The target was the TfoX N-terminal domain-containing protein from Rhodobacterales.

Target sequence: MPASPELIAHARDLFADIGEITVGGLFGGSALYVEGDVMFACIIAGTIYMKSDGTTQADFINAGSAPFTYPKANGETIVASLMSLPESASDDPDEARDWARLSYAPALKATEKKRIAKARKAAQKAAKS

Starting binder sequence: SYSEKDLKEARKLVRAFRKALRENLPEKEVKKLVGRLFDLIEKAADGVVFNFEDLEDALKDKFEDVFKELRDVFEKVIERYPGIYQ

Folding the sequences together gives this model.
């Protein structure tokens, strides 16, 4: 289920000023992009998650955030690259924008990896044609 | 990239989710199907599991139709089972 229009509007307001935000679809949620394809956040099951990596995870944990998880056959999978927006930021746009700025570098790095992988797949298809 | 085995799994998942909705299966059983779905998505996306637009860009024509069906039925599953990620 895509995020509700109300929650999407709330997230746009929280993260205003970081750039033009566009919204895309996920399985069970909505993705928030800047610069067209840099996913800095997403909304899954009513929770805003921020893009993270090893450089930012401790900051999120110290603020009370948890990673996104989903069930698997032998327990659950922890998606450490998606850390919940701290509760303190939910109604504090200045704090929320600081988290979004922190998440930009991990998000850009992940996007660059996707761009390289996509270019390699396109080259493989062209070579087979 | 997706193989014929993956296409079979995707089709099985569509049928299994539809059955779960039709028969109101317990959340525990539906969670197993969700895990299988995410395993399938993760295989295809090279670690970009949840981004449907990237997934659509990567899909071949015959996989595209099945994955649209999966998305549609999964949205109904999330509506019926709001605690599925908990």
């Amino acid at each position: 289920m895509p995020a509700s229009p109300e929650l999407i509007a709330h997230a746009r307001d929280l993260f205003a000023d970081i750039g033009e935000i566009t919204v895309g679809g996920l399985f069970g949620g909505s993705a928030l992009y800047v610069e067209g394809d840099v996913m800095f956040a997403c909304i899954i099951a009513g929770t805003i998650y921020m893009k993270s990596d090893g450089t930012t995870q401790a900051d999120f944990i110290n603020a009370g955030s948890a990673p996104f998880t989903y069930p698997k056959a032998n327990g659950e999978t922890i998606v450490a690259s998606l850390m919940s927006l701290p509760e303190s930021a939910s109604d504090d746009p200045d704090e929320a924008r600081d988290w979004a700025r922190l998440s930009y570098a991990p998000a850009l790095k992940a996007t660059e990896k996707k761009r390289i992988a996509k270019a390699r797949k396109a080259a493989q298809k062209a070579a087979k044609s | 990239s997706y193989s014929e085995k993956d296409l079979k799994e995707a089709r099985k998942l569509v049928r299994a989710f539809r059955k779960a909705l039709r028969e109101n299966l317990p959340e525990k059983e539906v969670k197993k199907l969700v895990g299988r779905l995410f395993d399938l998505i993760e295989k295809a996306a090279d670690g970009v599991v949840f981004n449907f637009e990237d997934l659509e860009d990567a899909l071949k024509d015959k996989f595209e139709d099945v994955f649209k069906e999966l998305r549609d039925v999964f949205e109904k599953v999330i509506e019926r089972y709001p605690g599925i990620y908990q």

Every structure and every binding outcome described here was predicted from modelled complexes of target and binder; none was measured.

The starting binder served as the first template, and the first mutation was F52A. F52 sat in the binder's third helix, where its side chain lay against the target's G25, L26 and F27 while its backbone hydrogen-bonded to the backbone of G25. The F52A variant was predicted to bind about as strongly as the template, which was kept. A52 held on to the backbone hydrogen bond but lost the side-chain contacts. That bond does not depend on the side chain, which may be part of why removing the ring cost so little.

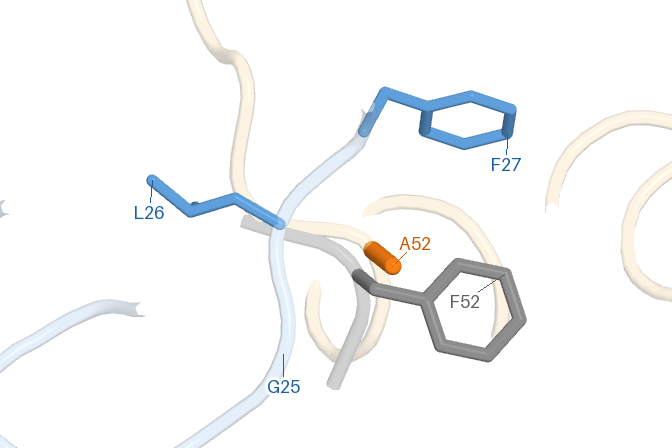
Close-up of F52A, with the old side chain in gray, the new one in orange and the target's G25, L26 and F27 in blue. These views use one predicted model apiece and draw its polar contacts as dashes; the discussion ignores those that don't recur across predictions.

The next mutant carried E42D, in the binder's second helix. E42 had hydrogen-bonded to the target's Y70. For E42D and binding to the target, the predicted direction was none, so the template stayed as it was. D42 made only slight contact with Y70, and nearby the binder's F52 lost its contacts with G25, as Y85 did with Y70. Aspartate keeps the negative charge on a shorter side chain, which probably explains the lost hydrogen bond. The contacts do not show why that loss went unpunished.

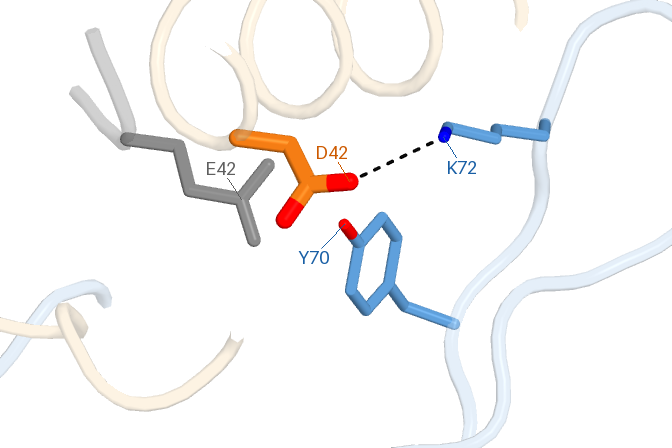
Close-up of E42D beside the target's Y70 and K72.

E53A changed a residue in the third helix. E53 had no more than grazed the target's G24, G25 and Y33. Applied to this binder, E53A was predicted to be neutral for binding the target, and the template did not change. A53 still brushed G25, the binder's D39 gained a hydrogen bond to Y70, and F52 moved off G25. The likely reason is simple: in this pose, the glutamate's charge had no partner to lose.

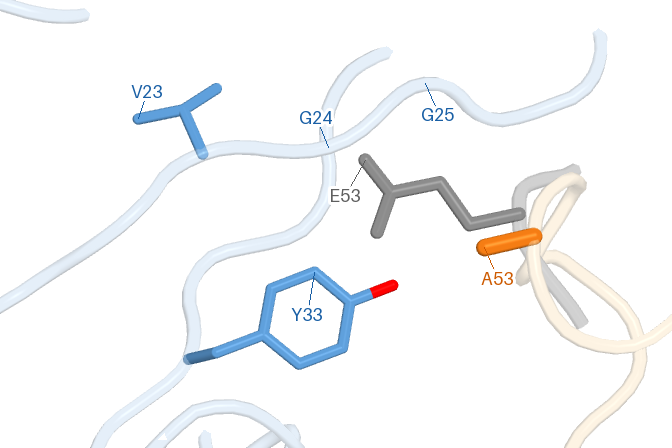
Close-up of E53A with the target's V23, G24, G25 and Y33.

Two mutations came together in the following mutant, V48Y and F50Y, both in the loop between the second and third helices. V48 had no steady contact with the target, whereas F50 rested on L26, F68 and Y70. The V48Y and F50Y double variant was predicted to bind about as strongly as the template, which was retained. The binder shifted in its pose. Y48 now lay against A110, K113, K114 and A117, and Y50 met M39 and K51 while its backbone hydrogen-bonded to that of F27. The binder's D46 also formed a salt bridge with K113, but L37 left F27 and N51 lost both L26 and its hydrogen bond to Y33. New contacts and lost ones may simply have offset each other.

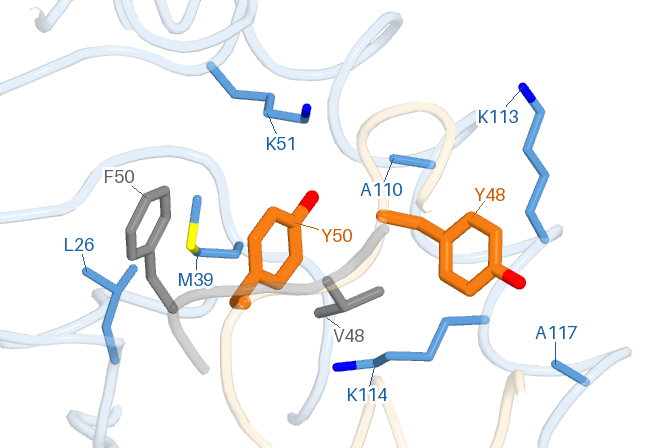
Close-up of F50Y and V48Y with the target's L26, M39, K51, A110, K113, K114 and A117.

F38I followed, in the second helix, where F38 had rested against the target's Y70. For F38I and binding to the target, the predicted direction was again none, and the template was unchanged. The pose shifted, with I38 touching both Y70 and T77. The binder's V34 reached Y70 and E42 reached V79, while K31 lost P71 and F50 lost Y70. Isoleucine is smaller than phenylalanine but still greasy, so it could plausibly keep a hydrophobic contact here.

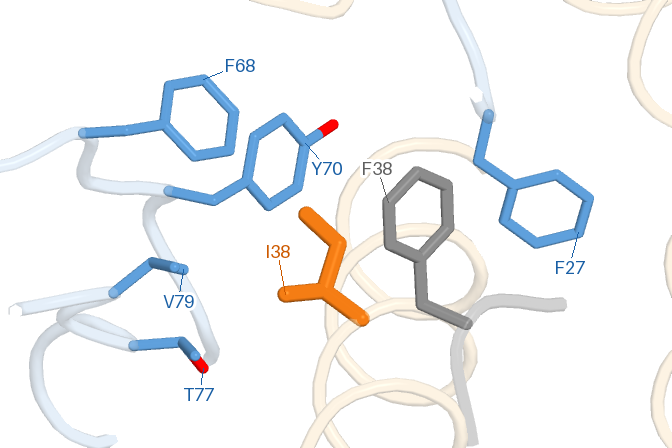
Close-up of F38I with the target's F27, F68, Y70, T77 and V79.

Y85L altered the loop near the binder's C-terminus. Y85 had covered the target's I44, A45, F68 and Y70. Applied to this binder, Y85L was predicted to be beneficial for binding the target, and the mutant became the new template. L85 kept only F68 from that set. The binder's F38 gained F68, and F50 let go of Y70. Fewer contacts with a better outcome is a puzzle that the contacts do not solve.

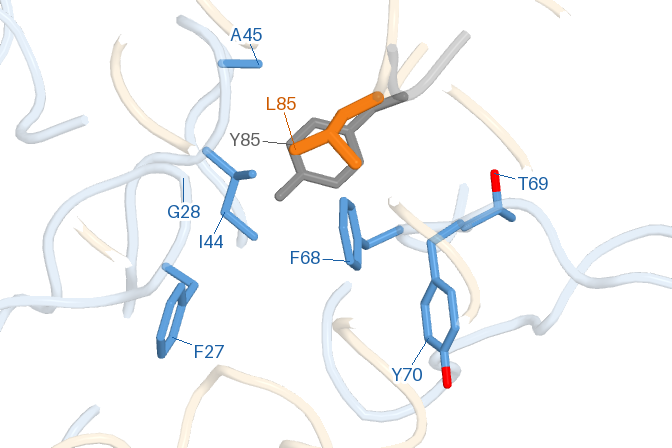
Close-up of Y85L with the target's F27, G28, I44, A45, F68, T69 and Y70.

F50Y was then tried alone on the new template. In this pose F50 was buried among the target's L26, I44, F68, V79 and L82. The F50Y variant was predicted to bind about as strongly as the template, which stayed in place. Y50 left that greasy cluster and lay against K114 instead. The binder's E42 picked up Y70 and L85 picked up A45, while V48 lost V79. The added hydroxyl makes tyrosine more polar than phenylalanine, which may have made the greasy cluster less attractive to it.

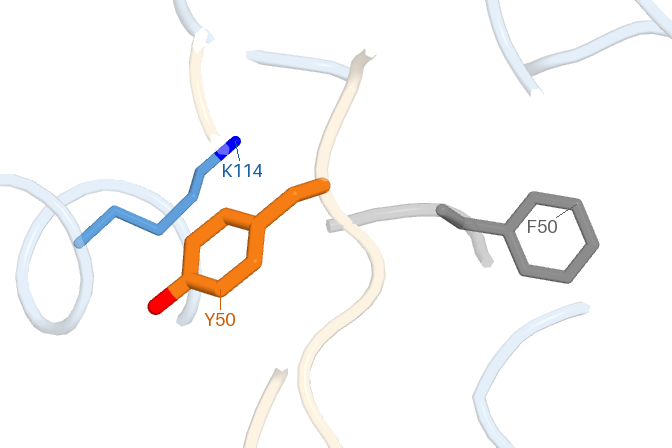
Close-up of F50Y, with the old binder laid onto the new pose, beside the target's K114.

The next mutant paired F38W with F52L. In the template, the binder's F38 touched the target's F68 and Y70, and F52 touched F27. For this pair and binding to the target, the predicted direction was downward, and the template was kept. The modelling did not settle on a reliable placement for the mutant, so there are no new contacts to interpret. Nor can the loss be assigned to either mutation.

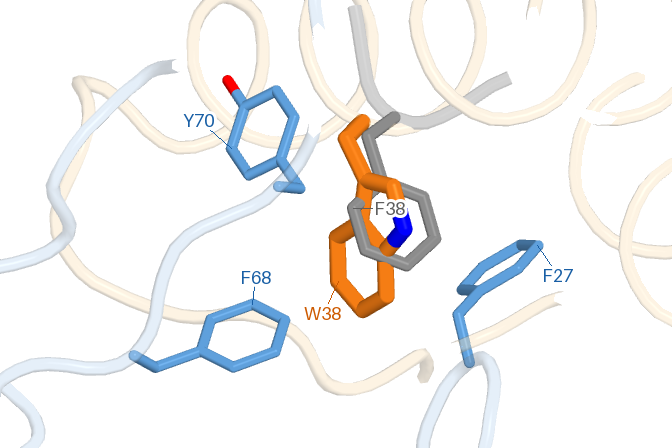
Close-up of F38W with the target's F27, F68 and Y70.

F50E returned to the loop, placing a negative charge where F50 had nestled among the target's L26, I44, F68, V79 and L82. Applied to this binder, F50E was predicted to be highly beneficial for binding the target, a large gain, and it was carried forward as the template. The pose shifted. E50's backbone hydrogen-bonded to S81, and the binder's E42 now lay along Y70 and K72 and formed a salt bridge with K72. In exchange, D39 lost its own salt bridge with K72, F38 lost F68 and V48 lost V79. The glutamate's side chain had no steady contact of its own, so the benefit may have come through the new pose.

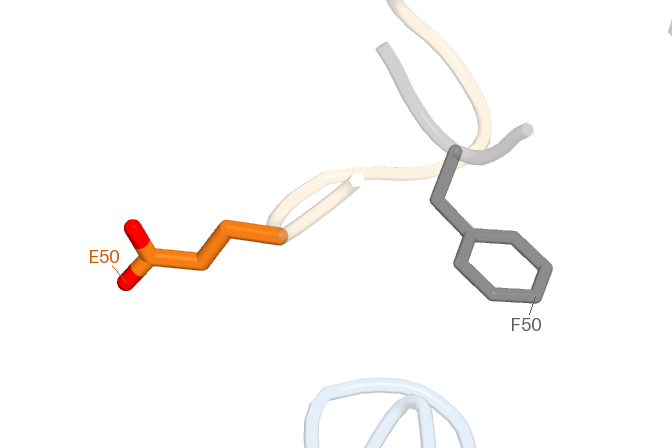
Close-up of F50E, with the old binder laid onto the new pose; no target residue is close enough to be drawn.

E50L came together with P82V, a change in the loop near the C-terminus. E50 offered its backbone hydrogen bond to the target's S81, and P82 just met A45. The E50L and P82V double variant was predicted to bind far less strongly than the template, which was kept. L50 made only faint contact with L26 and F27, and V82 had no steady contact. The pose moved again, and the binder's E42 lost its salt bridge with K72 and its hydrogen bond to T77. Losing that charge pairing may have contributed, though the two mutations cannot be separated.

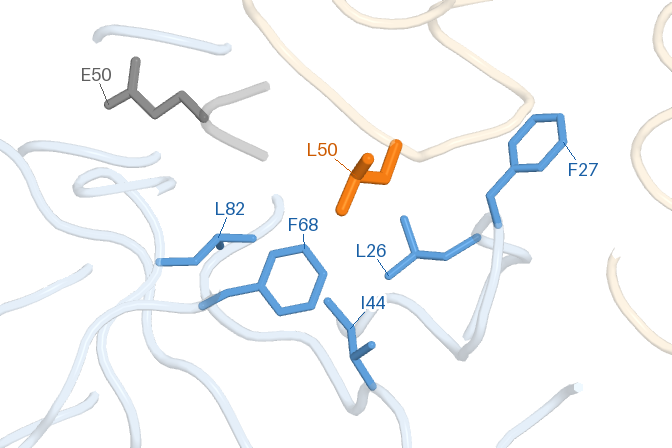
Close-up of E50L, with the old binder laid onto the new pose, and the target's L26, F27, I44, F68 and L82.

I84L exchanged one greasy side chain for another of the same size, in the same C-terminal loop. I84 had made slight contact with the target's P71. For I84L and binding to the target, the predicted direction was none, and the template was unchanged. L84 touched P71 just as lightly. Around it, the binder's L85 gained I44 and Q86 gained backbone hydrogen bonds to T69, but F67 lost F27 and E75 lost a hydrogen bond to the backbone of M1. So conservative a swap at a marginal contact would be expected to change little.

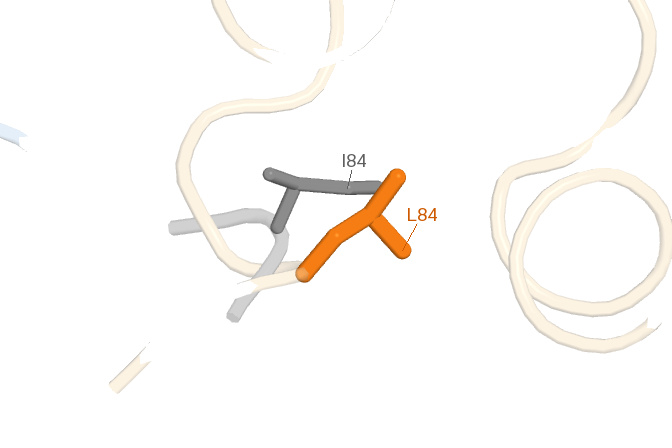
Close-up of I84L; no target residue is close enough to be drawn.

R71E reversed a charge in the binder's fourth helix, where R71 rested against the target's F27. Applied to this binder, R71E was predicted to be neutral for binding the target, so the template remained. E71 rested against F27 as well. Phenylalanine carries no charge, which probably made the sign of its neighbour matter little.

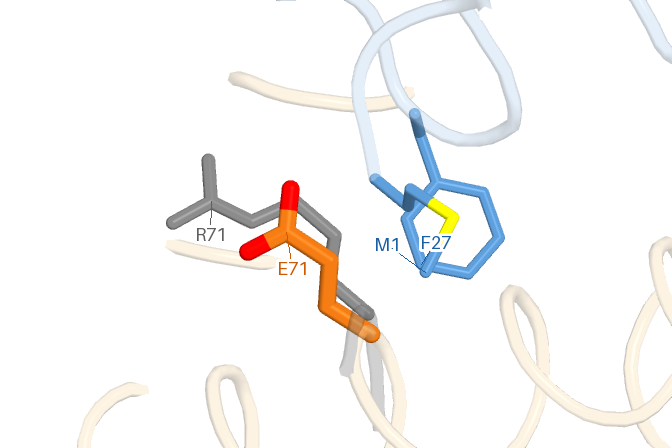
Close-up of R71E with the target's M1 and F27.

E56Y and I78L were tested together. E56, in the third helix, used its side chain to hydrogen-bond to the backbone of the target's L26 and F27, and I78, in the fourth, lay over G28 and A45. The E56Y and I78L double variant was predicted to bind less strongly than the template, which was retained. Y56 made no steady contact, while L78 traded A45 for M1 and kept G28. The pose shifted too, and the binder's E42 lost its salt bridge with K72. The lost polar contacts offer a plausible reason, but the pair does not show which mutation mattered.

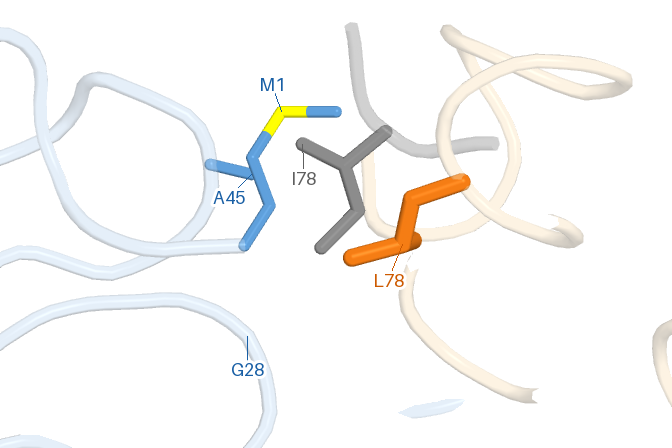
Close-up of I78L with the target's M1, G28 and A45.

F67Y added a hydroxyl to a ring in the fourth helix. F67 had pressed against the target's F27. For F67Y and binding to the target, the predicted direction was upward, and the mutant became the template. Y67 touched F27 more lightly than before, and elsewhere the binder's D54 lost its salt bridge with K114 and E75 lost M1. Nothing in these contacts accounts for the gain.

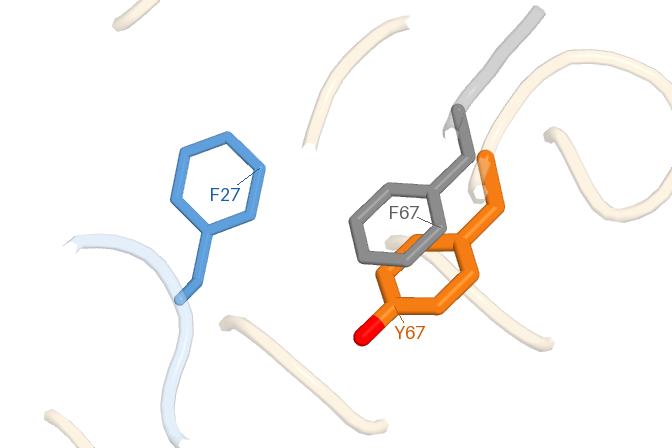
Close-up of F67Y with the target's F27.

A44V and L85Y arrived as a pair. A44, in the second helix, had no steady contact with the target, and L85 touched only F68. Applied to this binder, the pair was predicted to be beneficial for binding the target, and it was carried forward as the template. V44 still touched nothing on the target, but Y85 spread over I44, A45, F68, Y70 and P71, and the binder's Y67 and L70 both came to rest on F27. The larger aromatic side chain may have helped by covering more greasy surface, although A44V could have contributed too.

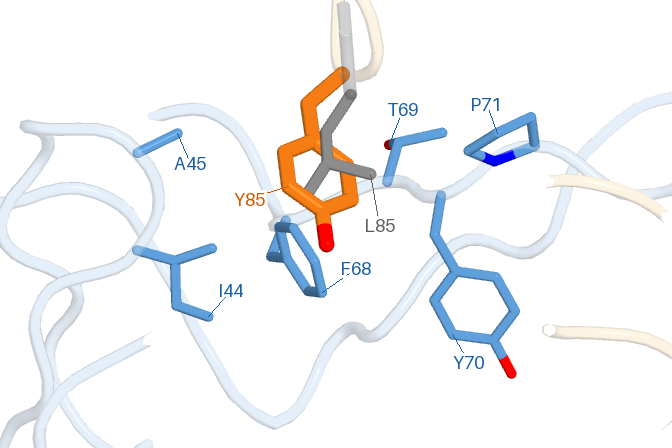
Close-up of L85Y with the target's I44, A45, F68, T69, Y70 and P71.

K31Q changed a residue in the second helix that had lain against the target's P71. The K31Q variant was predicted to bind less strongly than the template, which was kept. Q31 made no steady contact. The binder's D39 also lost a hydrogen bond to the backbone of A73, L70 lost F27 and Y85 lost P71. Lysine's longer carbon chain probably suits the proline better than glutamine's shorter, polar one.

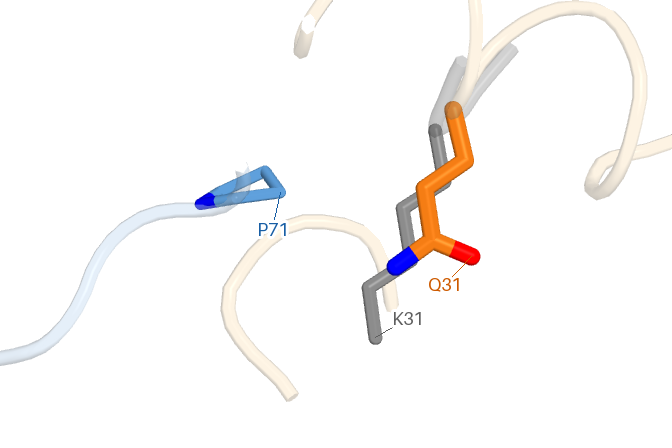
Close-up of K31Q with the target's P71.

F52I and E53S sat side by side in the third helix. F52 was now buried among the target's L26, I44, F68, Y70, V79 and L82, and E53 touched M39 and formed a salt bridge with K51. For this pair and binding to the target, the predicted direction was downward, and the template was unchanged. I52 reached only L26, C42 and I44, S53 hydrogen-bonded to K114, and the binder's D57 lost its salt bridge with K114. Uncharged serine cannot form a salt bridge with K51, and isoleucine has no ring to fill the greasy pocket. Either could have caused the loss.

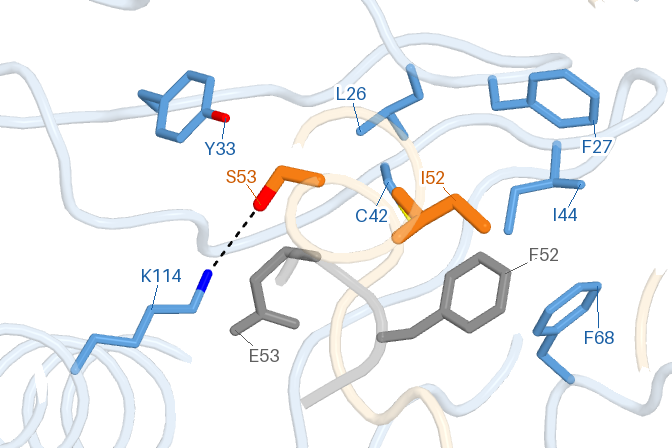
Close-up of F52I and E53S with the target's L26, F27, Y33, C42, I44, F68 and K114.

A45L, in the second helix, came with A58E, in the third. Neither alanine had a steady contact with the target. Applied to this binder, the pair was predicted to be beneficial for binding the target, and it was carried forward. L45 and E58 made no steady contact either. The binder's V48 gained T77 and V49 gained Y70, partly through a backbone hydrogen bond, while I41 lost F27 and E56 lost its contacts with L26 and F27. Any benefit was therefore indirect, and its cause is unclear.

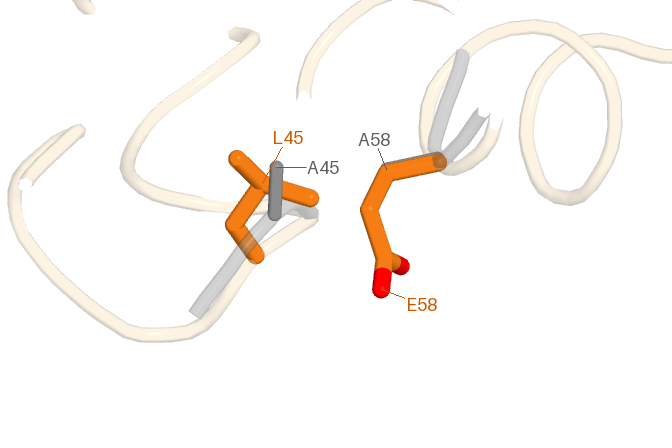
Close-up of A58E and A45L; no target residue is close enough to be drawn.

That last mutant was the best design overall, predicted to bind far more strongly than the starting binder. It differed from the start by A44V, A45L, F50E, A58E and F67Y; position 85 had gone to leucine and back to tyrosine.

Final binder sequence: SYSEKDLKEARKLVRAFRKALRENLPEKEVKKLVGRLFDLIEKVLDGVVENFEDLEDELKDKFEDVYKELRDVFEKVIERYPGIYQ

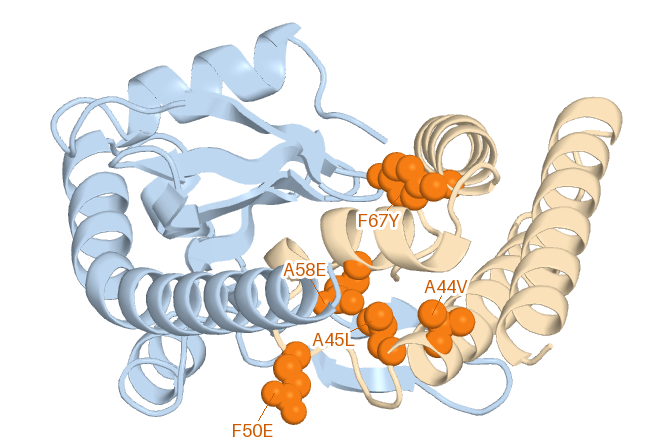
The whole final complex, with the target in pale blue, the binder in pale orange and the side chains that differ from the start as orange spheres.

Taken together, the predictions favored a binder that set greasy and aromatic side chains against the target's F27, F68 and Y70 and acidic ones against its lysines. Position 50 mattered most: glutamate brought a large gain over phenylalanine, tyrosine made little difference, and leucine, tested alongside P82V, came with a large loss. Glutamate at 42 paired with K72 in the best pose, and both double mutants that lost this pairing were predicted to be worse, though aspartate was tolerated there early on.

Position 31 favored lysine over glutamine. Position 67 favored tyrosine over phenylalanine. Position 85 accepted leucine or tyrosine depending on the template, with tyrosine covering more of the target in the final design. At 52, phenylalanine filled a greasy pocket in the later poses. Alanine was neutral there at the start, but leucine and isoleucine each appeared in a losing pair. Glutamate at 53 could be swapped for alanine at the start, before it paired with K51; its later replacement by serine was not tested alone.

Some positions were forgiving: 71 took either charge against F27, and 84 took isoleucine or leucine. What the predictions advise against is replacing the lysine at 31 with glutamine, putting leucine at 50, or giving up the acidic partners of K51 and K72, though all but the first of these rest on paired mutations. Residues that never touch the target may still matter, since both pairs containing such changes in the second helix were predicted to help.